The target is a cell division inhibitor from Roseivirga: MHVKVTTEVRQSLAQVKAGFNEDLFLKLNPPFPSVSLLRFDGCLKGDLVELLLDFKVGKQKWVSEITYDNETPDRFEFIDEGIVLPFPFRFWKHHHILIGNADGCQIVDSIEYKANNKMMTVLLYPLLFLQFVYRKPIYKRVFK

The starting design is a 66-residue, three-helix minibinder: NLLGLSGELEREAMIVADILKKYVSYFRANGRFDLVDEFVSDVREDDKDSKEKKDMEGVLAYVLAD

In silico complex, binder last:
Amino acid sequence: MHVKVTTEVRQSLAQVKAGFNEDLFLKLNPPFPSVSLLRFDGCLKGDLVELLLDFKVGKQKWVSEITYDNETPDRFEFIDEGIVLPFPFRFWKHHHILIGNADGCQIVDSIEYKANNKMMTVLLYPLLFLQFVYRKPIYKRVFK
Amino acid sequence: NLLGLSGELEREAMIVADILKKYVSYFRANGRFDLVDEFVSDVREDDKDSKEKKDMEGVLAYVLAD
């Protein structure tokens, strides 16, 4: 199943790309569950990102690998793919796209995911949609 | 059961439904009723059989309740 959220910001592609760092990632943490960053290598192919999610009933690890990165004069993109996923995820592929334009930059979060069954896959859609919409005012504040 | 689901599916759905309920409450408190309405519409538009529709309406009733 697929979720796509787009945010317009006023800073340039170069400024936004430079701002895609550990500090931004910590600011993007959802209101819940609590997230601890165990490892952040960066946004380039071969880099690892490790999170610890603290659900009240237990802790789960989320490990992603950056499997692709590419840069052109008007675009920067990278893909993170889940290699250790929390319940109920079975598949995770997050395409991050930064697109320079005359008014600043467009940030695209494009997610493909699958859960352990169809009901969970459908139920996760609104959860992910709201989690990524939650990021929009943060992006706008950081990159105003 | 609270969600009107089967026992196994209820346990799994309840974990996700509780997180979703917290997000719904967050967006309502920030005046973003439009986003809550959009997600409900998107969930209802997905292709489902009659059992899946009933199960999903139970989850939505739980999630949208104050």
């Amino acid at each position: 199943m697929h979720v796509k959220v787009t945010t317009e910001v006023r800073q340039s592609l170069a400024q936004v790309k430079a701002g895609f760092n550990e500090d931004l990632f910590l600011k993007l943490n959802p209101p819940f569950p609590s997230v601890s960053l165990l490892r952040f290598d960066g946004c380039l192919k071969g880099d690892l990102v490790e999170l610890l999610l603290d659900f009240k009933v237990g802790k789960q690890k989320w490990v992603s690998e950056i499997t692709y990165d590419n840069e052109t004069p008007d675009r920067f993109e990278f893909i993170d793919e889940g290699i250790v996923l929390p319940f109920p995820f079975r598949f995770w592929k997050h395409h991050h796209i930064l697109i320079g334009n005359a008014d600043g930059c467009q940030i695209v979060d494009s997610i493909e995911y699958k859960a352990n069954n169809k009901m969970m896959t459908v139920l996760l859609y609104p959860l992910l949609f709201l989690q990524f919409v939650y990021r929009k005012p943060i992006y706008k504040r950081v990159f105003k | 059961n609270l969600l009107g689901l089967s026992g196994e599916l209820e346990r799994e759905a309840m974990i996700v439904a509780d997180i979703l309920k917290k997000y719904v409450s967050y967006f309502r408190a920030n005046g973003r009723f439009d986003l809550v309405d959009e997600f409900v519409s998107d969930v209802r538009e997905d292709d489902k059989d009659s059992k899946e529709k009933k199960d999903m309406e139970g989850v939505l009733a739980y999630v949208l309740a104050d």

The site is a largely hydrophobic helical stretch of the target, from Lys118 to Pro137, flanked by Phe55, Phe87 and the loop around Phe32. All structures and outcomes here are computed predictions, not measurements.

## Mutant 1: L9D, Y26I, D42W

Binder Leu9, Tyr26 and Asp42 touch target Met119, Tyr134 and Tyr125, respectively. Benchmarked against the start, this mutant ranks lower for predicted binding. It cannot be placed reliably, so no contacts explain the decline.

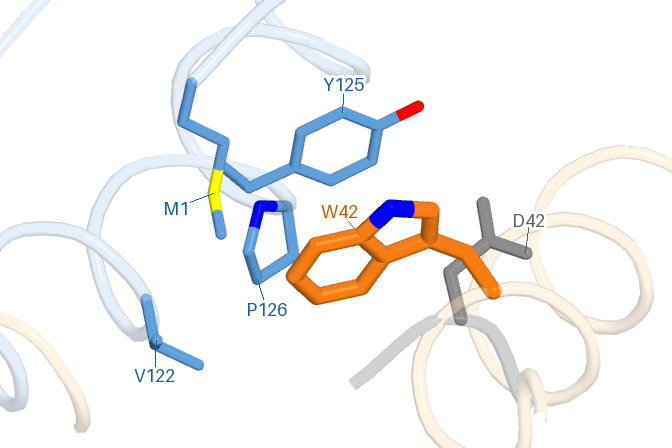
D42W beside target Val122, Tyr125 and Pro126, with the old side chain gray, the new one orange and target residues blue. These views use one predicted model apiece and draw its polar contacts as dashes; some don't hold up in repeat predictions, and the text doesn't count them.

## Mutant 2: L9W, F27R

Binder Leu9 meets target Met119, while Phe27 lies against target Leu130, Val133 and Tyr134. With these substitutions, the modelled association seems to deteriorate. The pose is again uncertain. Arginine may suit that greasy patch poorly, but the tryptophan could also be responsible.

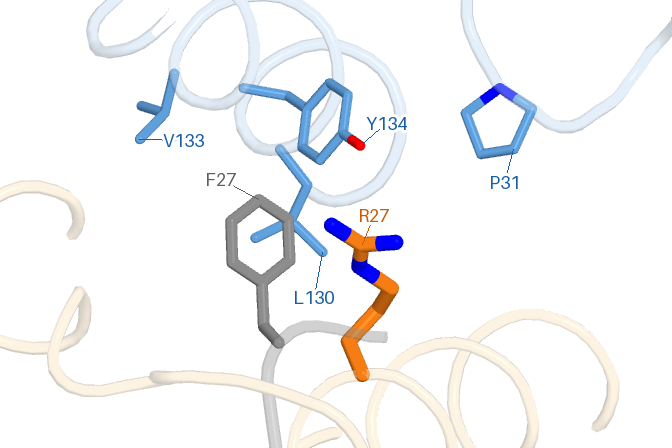
F27R near target Leu130, Val133 and Tyr134.

## Mutant 3: I19Q

Binder Ile19 sits among target Phe32, Phe55 and Leu127. If I19Q is made, binding is predicted to be comparable. Glutamine retains only Leu127, suggesting that the aromatic contacts add little here. The start remains the running best.

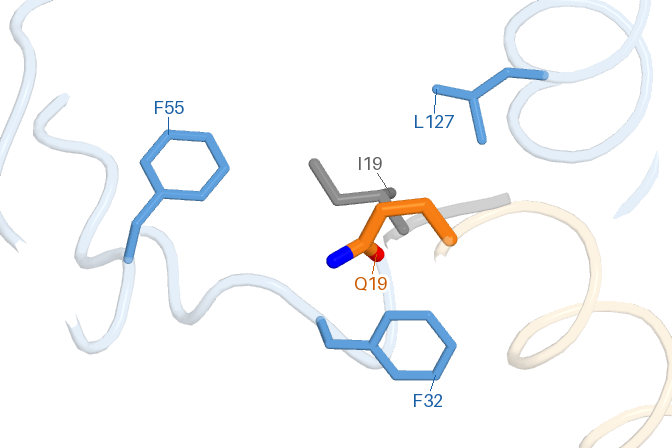
I19Q among target Phe32, Phe55 and Leu127.

## Mutant 4: L20Q

Binder Leu20 rests on target Pro126 and Leu127. After L20Q, the binder is predicted to bind far tighter, and this becomes the running best. Glutamine keeps both contacts, reaches target Leu130 and hydrogen-bonds to the backbone of target Leu123. Its amide probably adds a directional anchor without sacrificing packing.

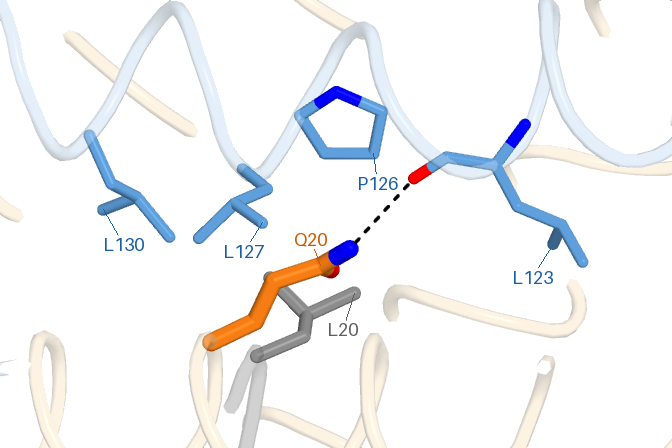
L20Q with target Leu123, Pro126, Leu127 and Leu130.

## Mutant 5: D42N

Binder Asp42 now hydrogen-bonds to target Tyr125 and touches target Phe129. The predicted consequence of D42N is weakened binding. The binder adopts a different pose, with Asn42 keeping Phe129 but bonding to the backbone of target Lys4. The loss may reflect that rearrangement more than asparagine itself.

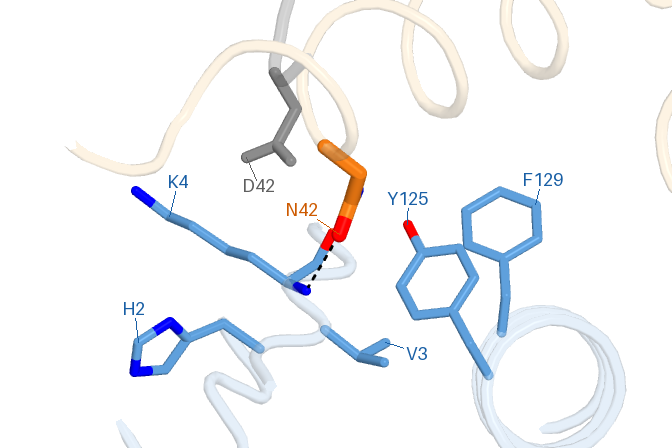
D42N near target Lys4, Tyr125 and Phe129, with the old binder laid onto the new pose.

## Mutant 6: Q20I, F39W, D49Q

Binder Gln20 bonds to target Leu123, Phe39 covers target Pro126, Phe129 and Leu130, and Asp49 grazes target Lys118. Against the running best, this mutant ranks lower for predicted binding. Trp39 keeps its neighbours and bonds to the Pro126 backbone, while Gln49 makes no lasting contact. Ile20 still packs but cannot form the Leu123 hydrogen bond, a plausible cause, though not an isolated one.

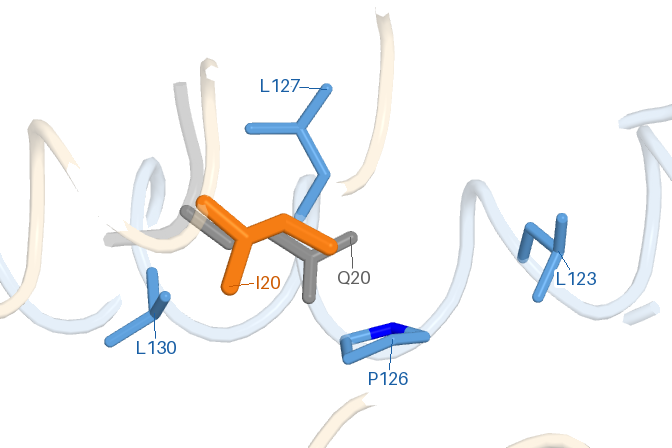
Q20I with target Leu123, Pro126, Leu127 and Leu130.

## Mutant 7: E12V, I19Y, Q20I, Y23N

Binder Glu12 touches target Phe87, Ile19 meets target Phe32 and Leu127, and Gln20 supplies its backbone bond. Binder Tyr23 spans the target's loop and helix, from Pro31 to Tyr134. With these substitutions, the modelled association seems to deteriorate sharply. Val12 and Tyr19 add contacts, but Ile20 loses the bond and Asn23 retains only target Phe32. Losing both the anchor and the bridging ring probably outweighs the extra packing.

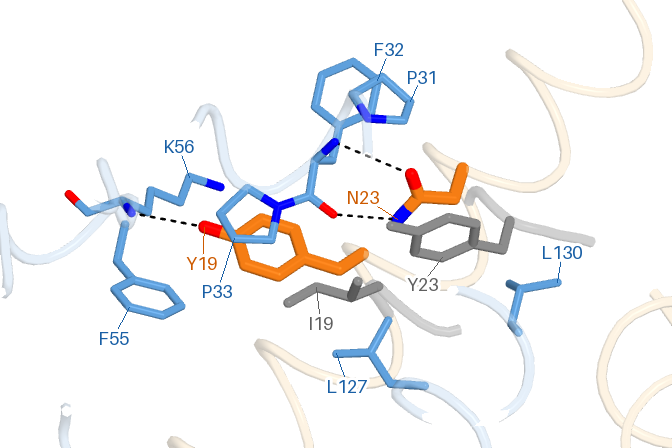
Y23N and I19Y near target Pro31, Phe32, Phe55, Leu127 and Leu130.

## Mutant 8: D42H, M56L

Binder Asp42 contacts target Tyr125 and Phe129, and Met56 lies on target Val122 and Tyr125. If both substitutions are made, binding is expected to be better, and both are carried forward. His42 keeps only Phe129, while Leu56 adds target Pro126. The branched leucine may fit more snugly, although this pair does not separate the effects.

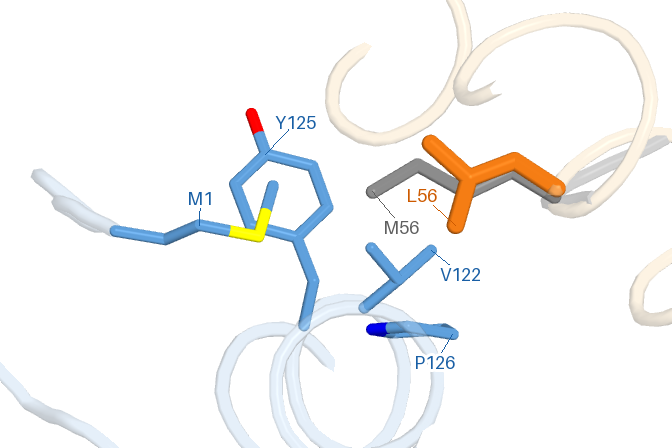
M56L against target Val122, Tyr125 and Pro126.

## Mutant 9: D46V

Binder Asp46 has no stable contact with the target. After D46V, the binder is predicted to bind far more loosely. Val46 reaches target Tyr125, while binder Lys48 loses its hydrogen bond and packing with that residue. In this background, the new hydrophobic contact seems a poor trade.

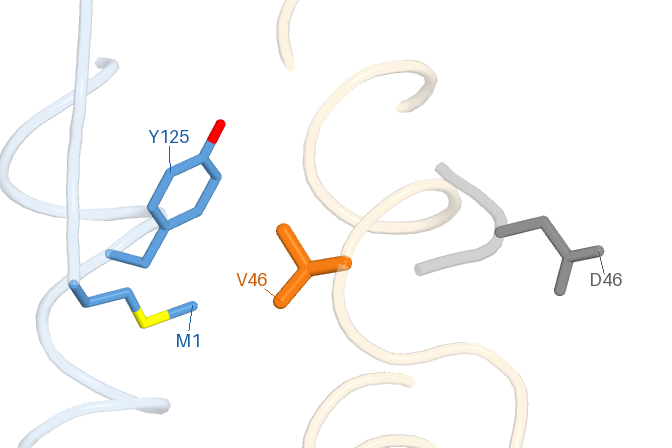
D46V near target Met1 and Tyr125, with the old binder laid onto the new pose.

## Mutant 10: L56M

Binder Leu56 sits on target Val122, Tyr125 and Pro126. The computed consequence of restoring methionine is weakened binding. Met56 touches the same residues, though binder Lys48 again loses its bond to Tyr125. Leucine is preferred here, perhaps because it is less flexible.

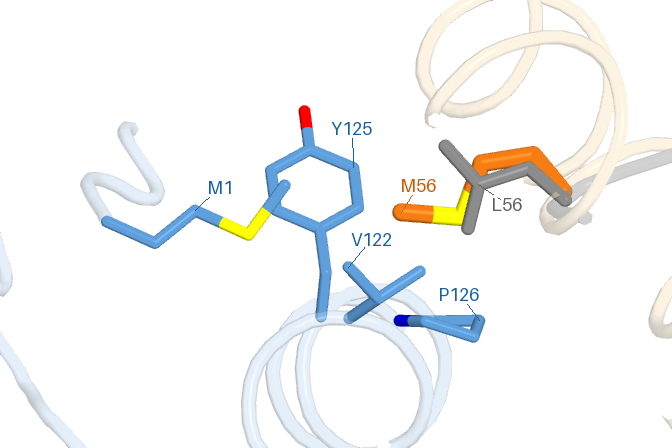
L56M against target Val122, Tyr125 and Pro126.

## Mutant 11: D46V, D47F, L56M

Binder Asp46 has no steady partner, Asp47 only brushes target Tyr125, and Leu56 covers target Val122, Tyr125 and Pro126. Benchmarked against the running best, this mutant ranks higher for predicted binding and replaces it. Phe47 settles against target Met1, Val122 and Tyr125. Binder Val46 also touches that tyrosine, His42 hydrogen-bonds to it, and Met56 leaves it. Since D46V and L56M each hurt alone, the new ring probably drives the gain, possibly in cooperation with Val46.

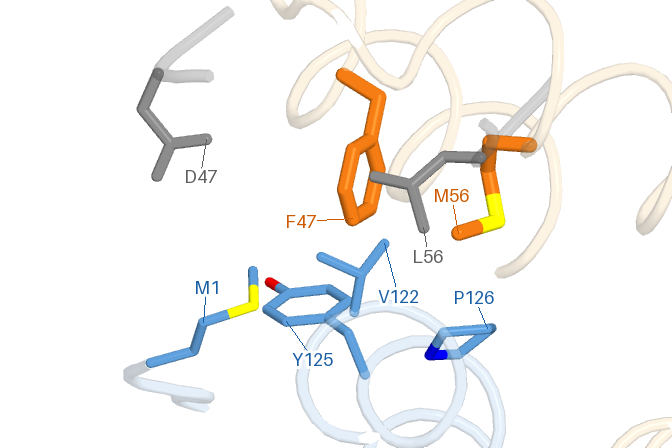
L56M and D47F with target Met1, Val122, Tyr125 and Pro126.

## Mutant 12: K22I, V24E, F39M, H42F

Binder Lys22 leans on target Phe32, Val24 skims target Leu130, Phe39 covers target Pro126, Phe129 and Leu130, and His42 bonds to target Tyr125. With these substitutions, the modelled association seems to deteriorate greatly. No dependable pose emerges, so removing a ring, forfeiting a hydrogen bond and placing charge near Leu130 are only candidate causes.

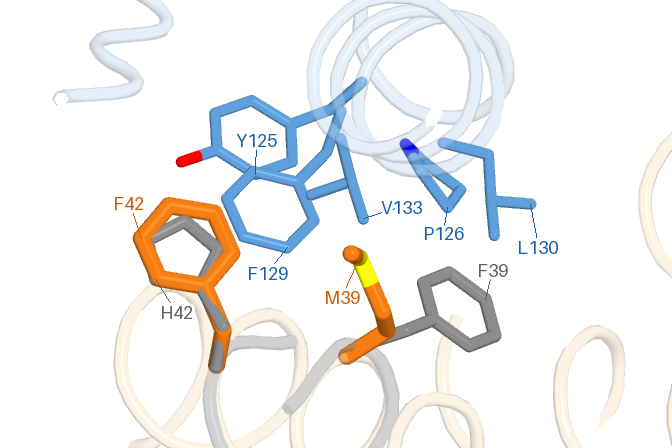
F39M and H42F near target Tyr125, Pro126, Phe129 and Leu130, with the mutant laid onto the earlier pose.

## Mutant 13: E12Q, I19L, M56L, G58K

Binder Glu12 touches target Phe87; Ile19 meets target Phe32, Phe55 and Leu127; Met56 rests on target Val122 and Pro126; and Gly58 has no steady partner. If these substitutions are made, binding is expected to be better, and all are carried forward. Gln12 adds target Met120, Leu19 trades target Phe55 for Pro33, Leu56 keeps the same neighbours, and Lys58 stays uninvolved. The gain fits the earlier preference for Leu56, but cannot be assigned to one substitution.

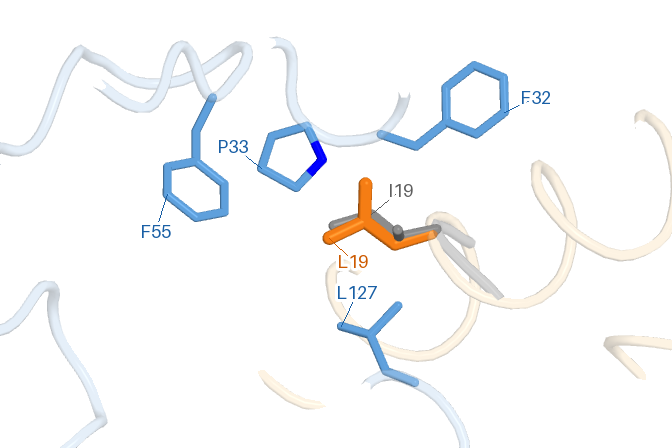
I19L among target Phe32, Pro33, Phe55 and Leu127.

## Mutant 14: Q12F

Binder Gln12 lies against target Phe87 and Met120. After Q12F, the binder is predicted to bind much as before, so Gln12 stays. The ring reaches target Pro88, Met120, Leu123 and Leu124, but binder Gln20 loses its backbone bond to Leu123. The two effects may cancel.

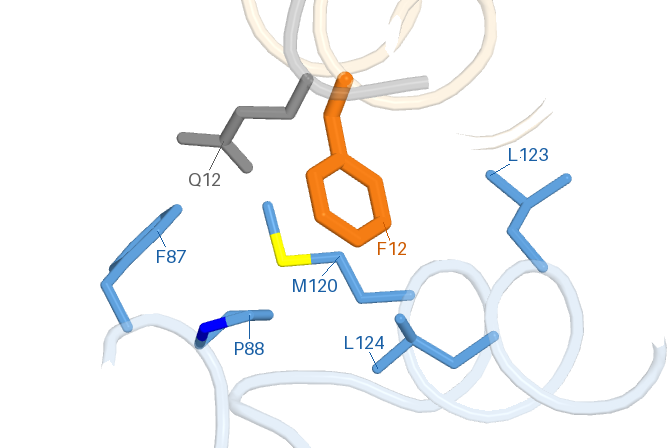
Q12F among target Phe87, Pro88, Met120, Leu123 and Leu124.

## Mutant 15: H42N

Binder His42 bonds to target Tyr125 and contacts target Phe129. The predicted consequence of H42N is preserved binding, and His42 stays. Asparagine keeps both the bond and the Phe129 contact, which may be why it is tolerated here, unlike in the shifted pose of mutant 5.

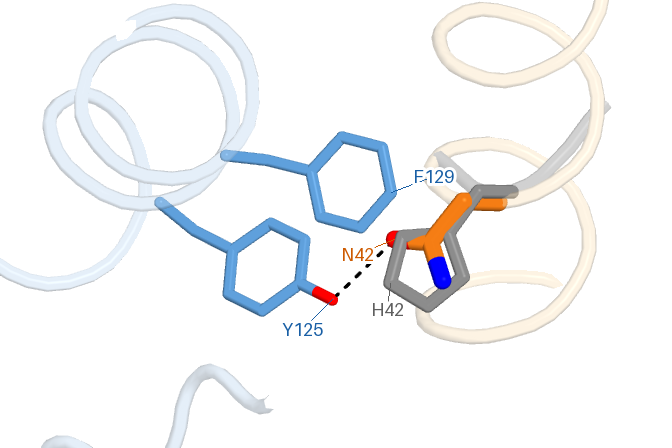
H42N beside target Tyr125 and Phe129.

## Mutant 16: L3S, A13S, F39L, K51R

Binder Leu3 touches target Leu123, Ala13 grazes target Met120 and Leu123, Phe39 covers target Pro126, Phe129 and Leu130, and Lys51 sits near the like-charged target Lys118. Against the running best, this mutant ranks lower for predicted binding. Ser3 and Arg51 make no lasting contact, while Ser13 and Leu39 keep the same neighbours. Reduced hydrophobic surface at binder positions 3 and 39 may be the cost.

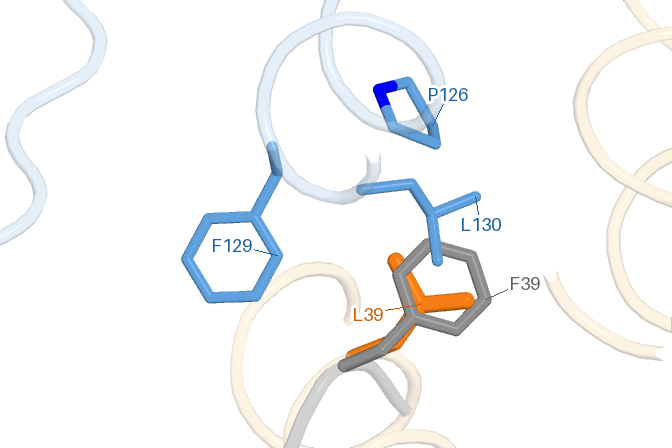
F39L against target Pro126, Phe129 and Leu130.

## What the predictions favor

The overall best is mutant 13, which has a confidently modelled interface and ranks far above the start for predicted binding: NLLGLSGELERQAMIVADLQKKYVSYFRANGRFDLVDEFVSHVREVFKDSKEKKDLEKVLAYVLAD

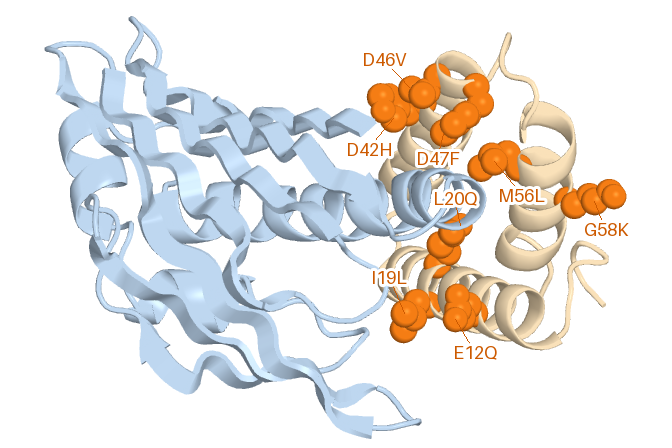
The final complex, with the target pale blue, the binder pale orange and side chains that differ from the start as orange spheres.

The predictions favor a hydrophobic face with a few well-placed hydrogen bonds. The clearest preference is glutamine at binder position 20, which packs on the target helix while bonding to its backbone. Binder Tyr23 bridges that helix and the Phe32 loop, and binder Phe27 and Phe39 cover the patch around target Leu130. Mutants replacing these aromatics all fare worse, though always alongside other substitutions.

Around target Val122 and Tyr125, the favored binder residues are Phe47, Leu56 and a hydrogen-bonding histidine or asparagine at 42. Binder positions 12 and 19 are more forgiving, accepting glutamine or a hydrophobic side chain. The predictions argue against a purely aliphatic residue at 20, against Val46 without Phe47 and, more tentatively, against shrinking the interface aromatics or putting charge on the target's hydrophobic surface.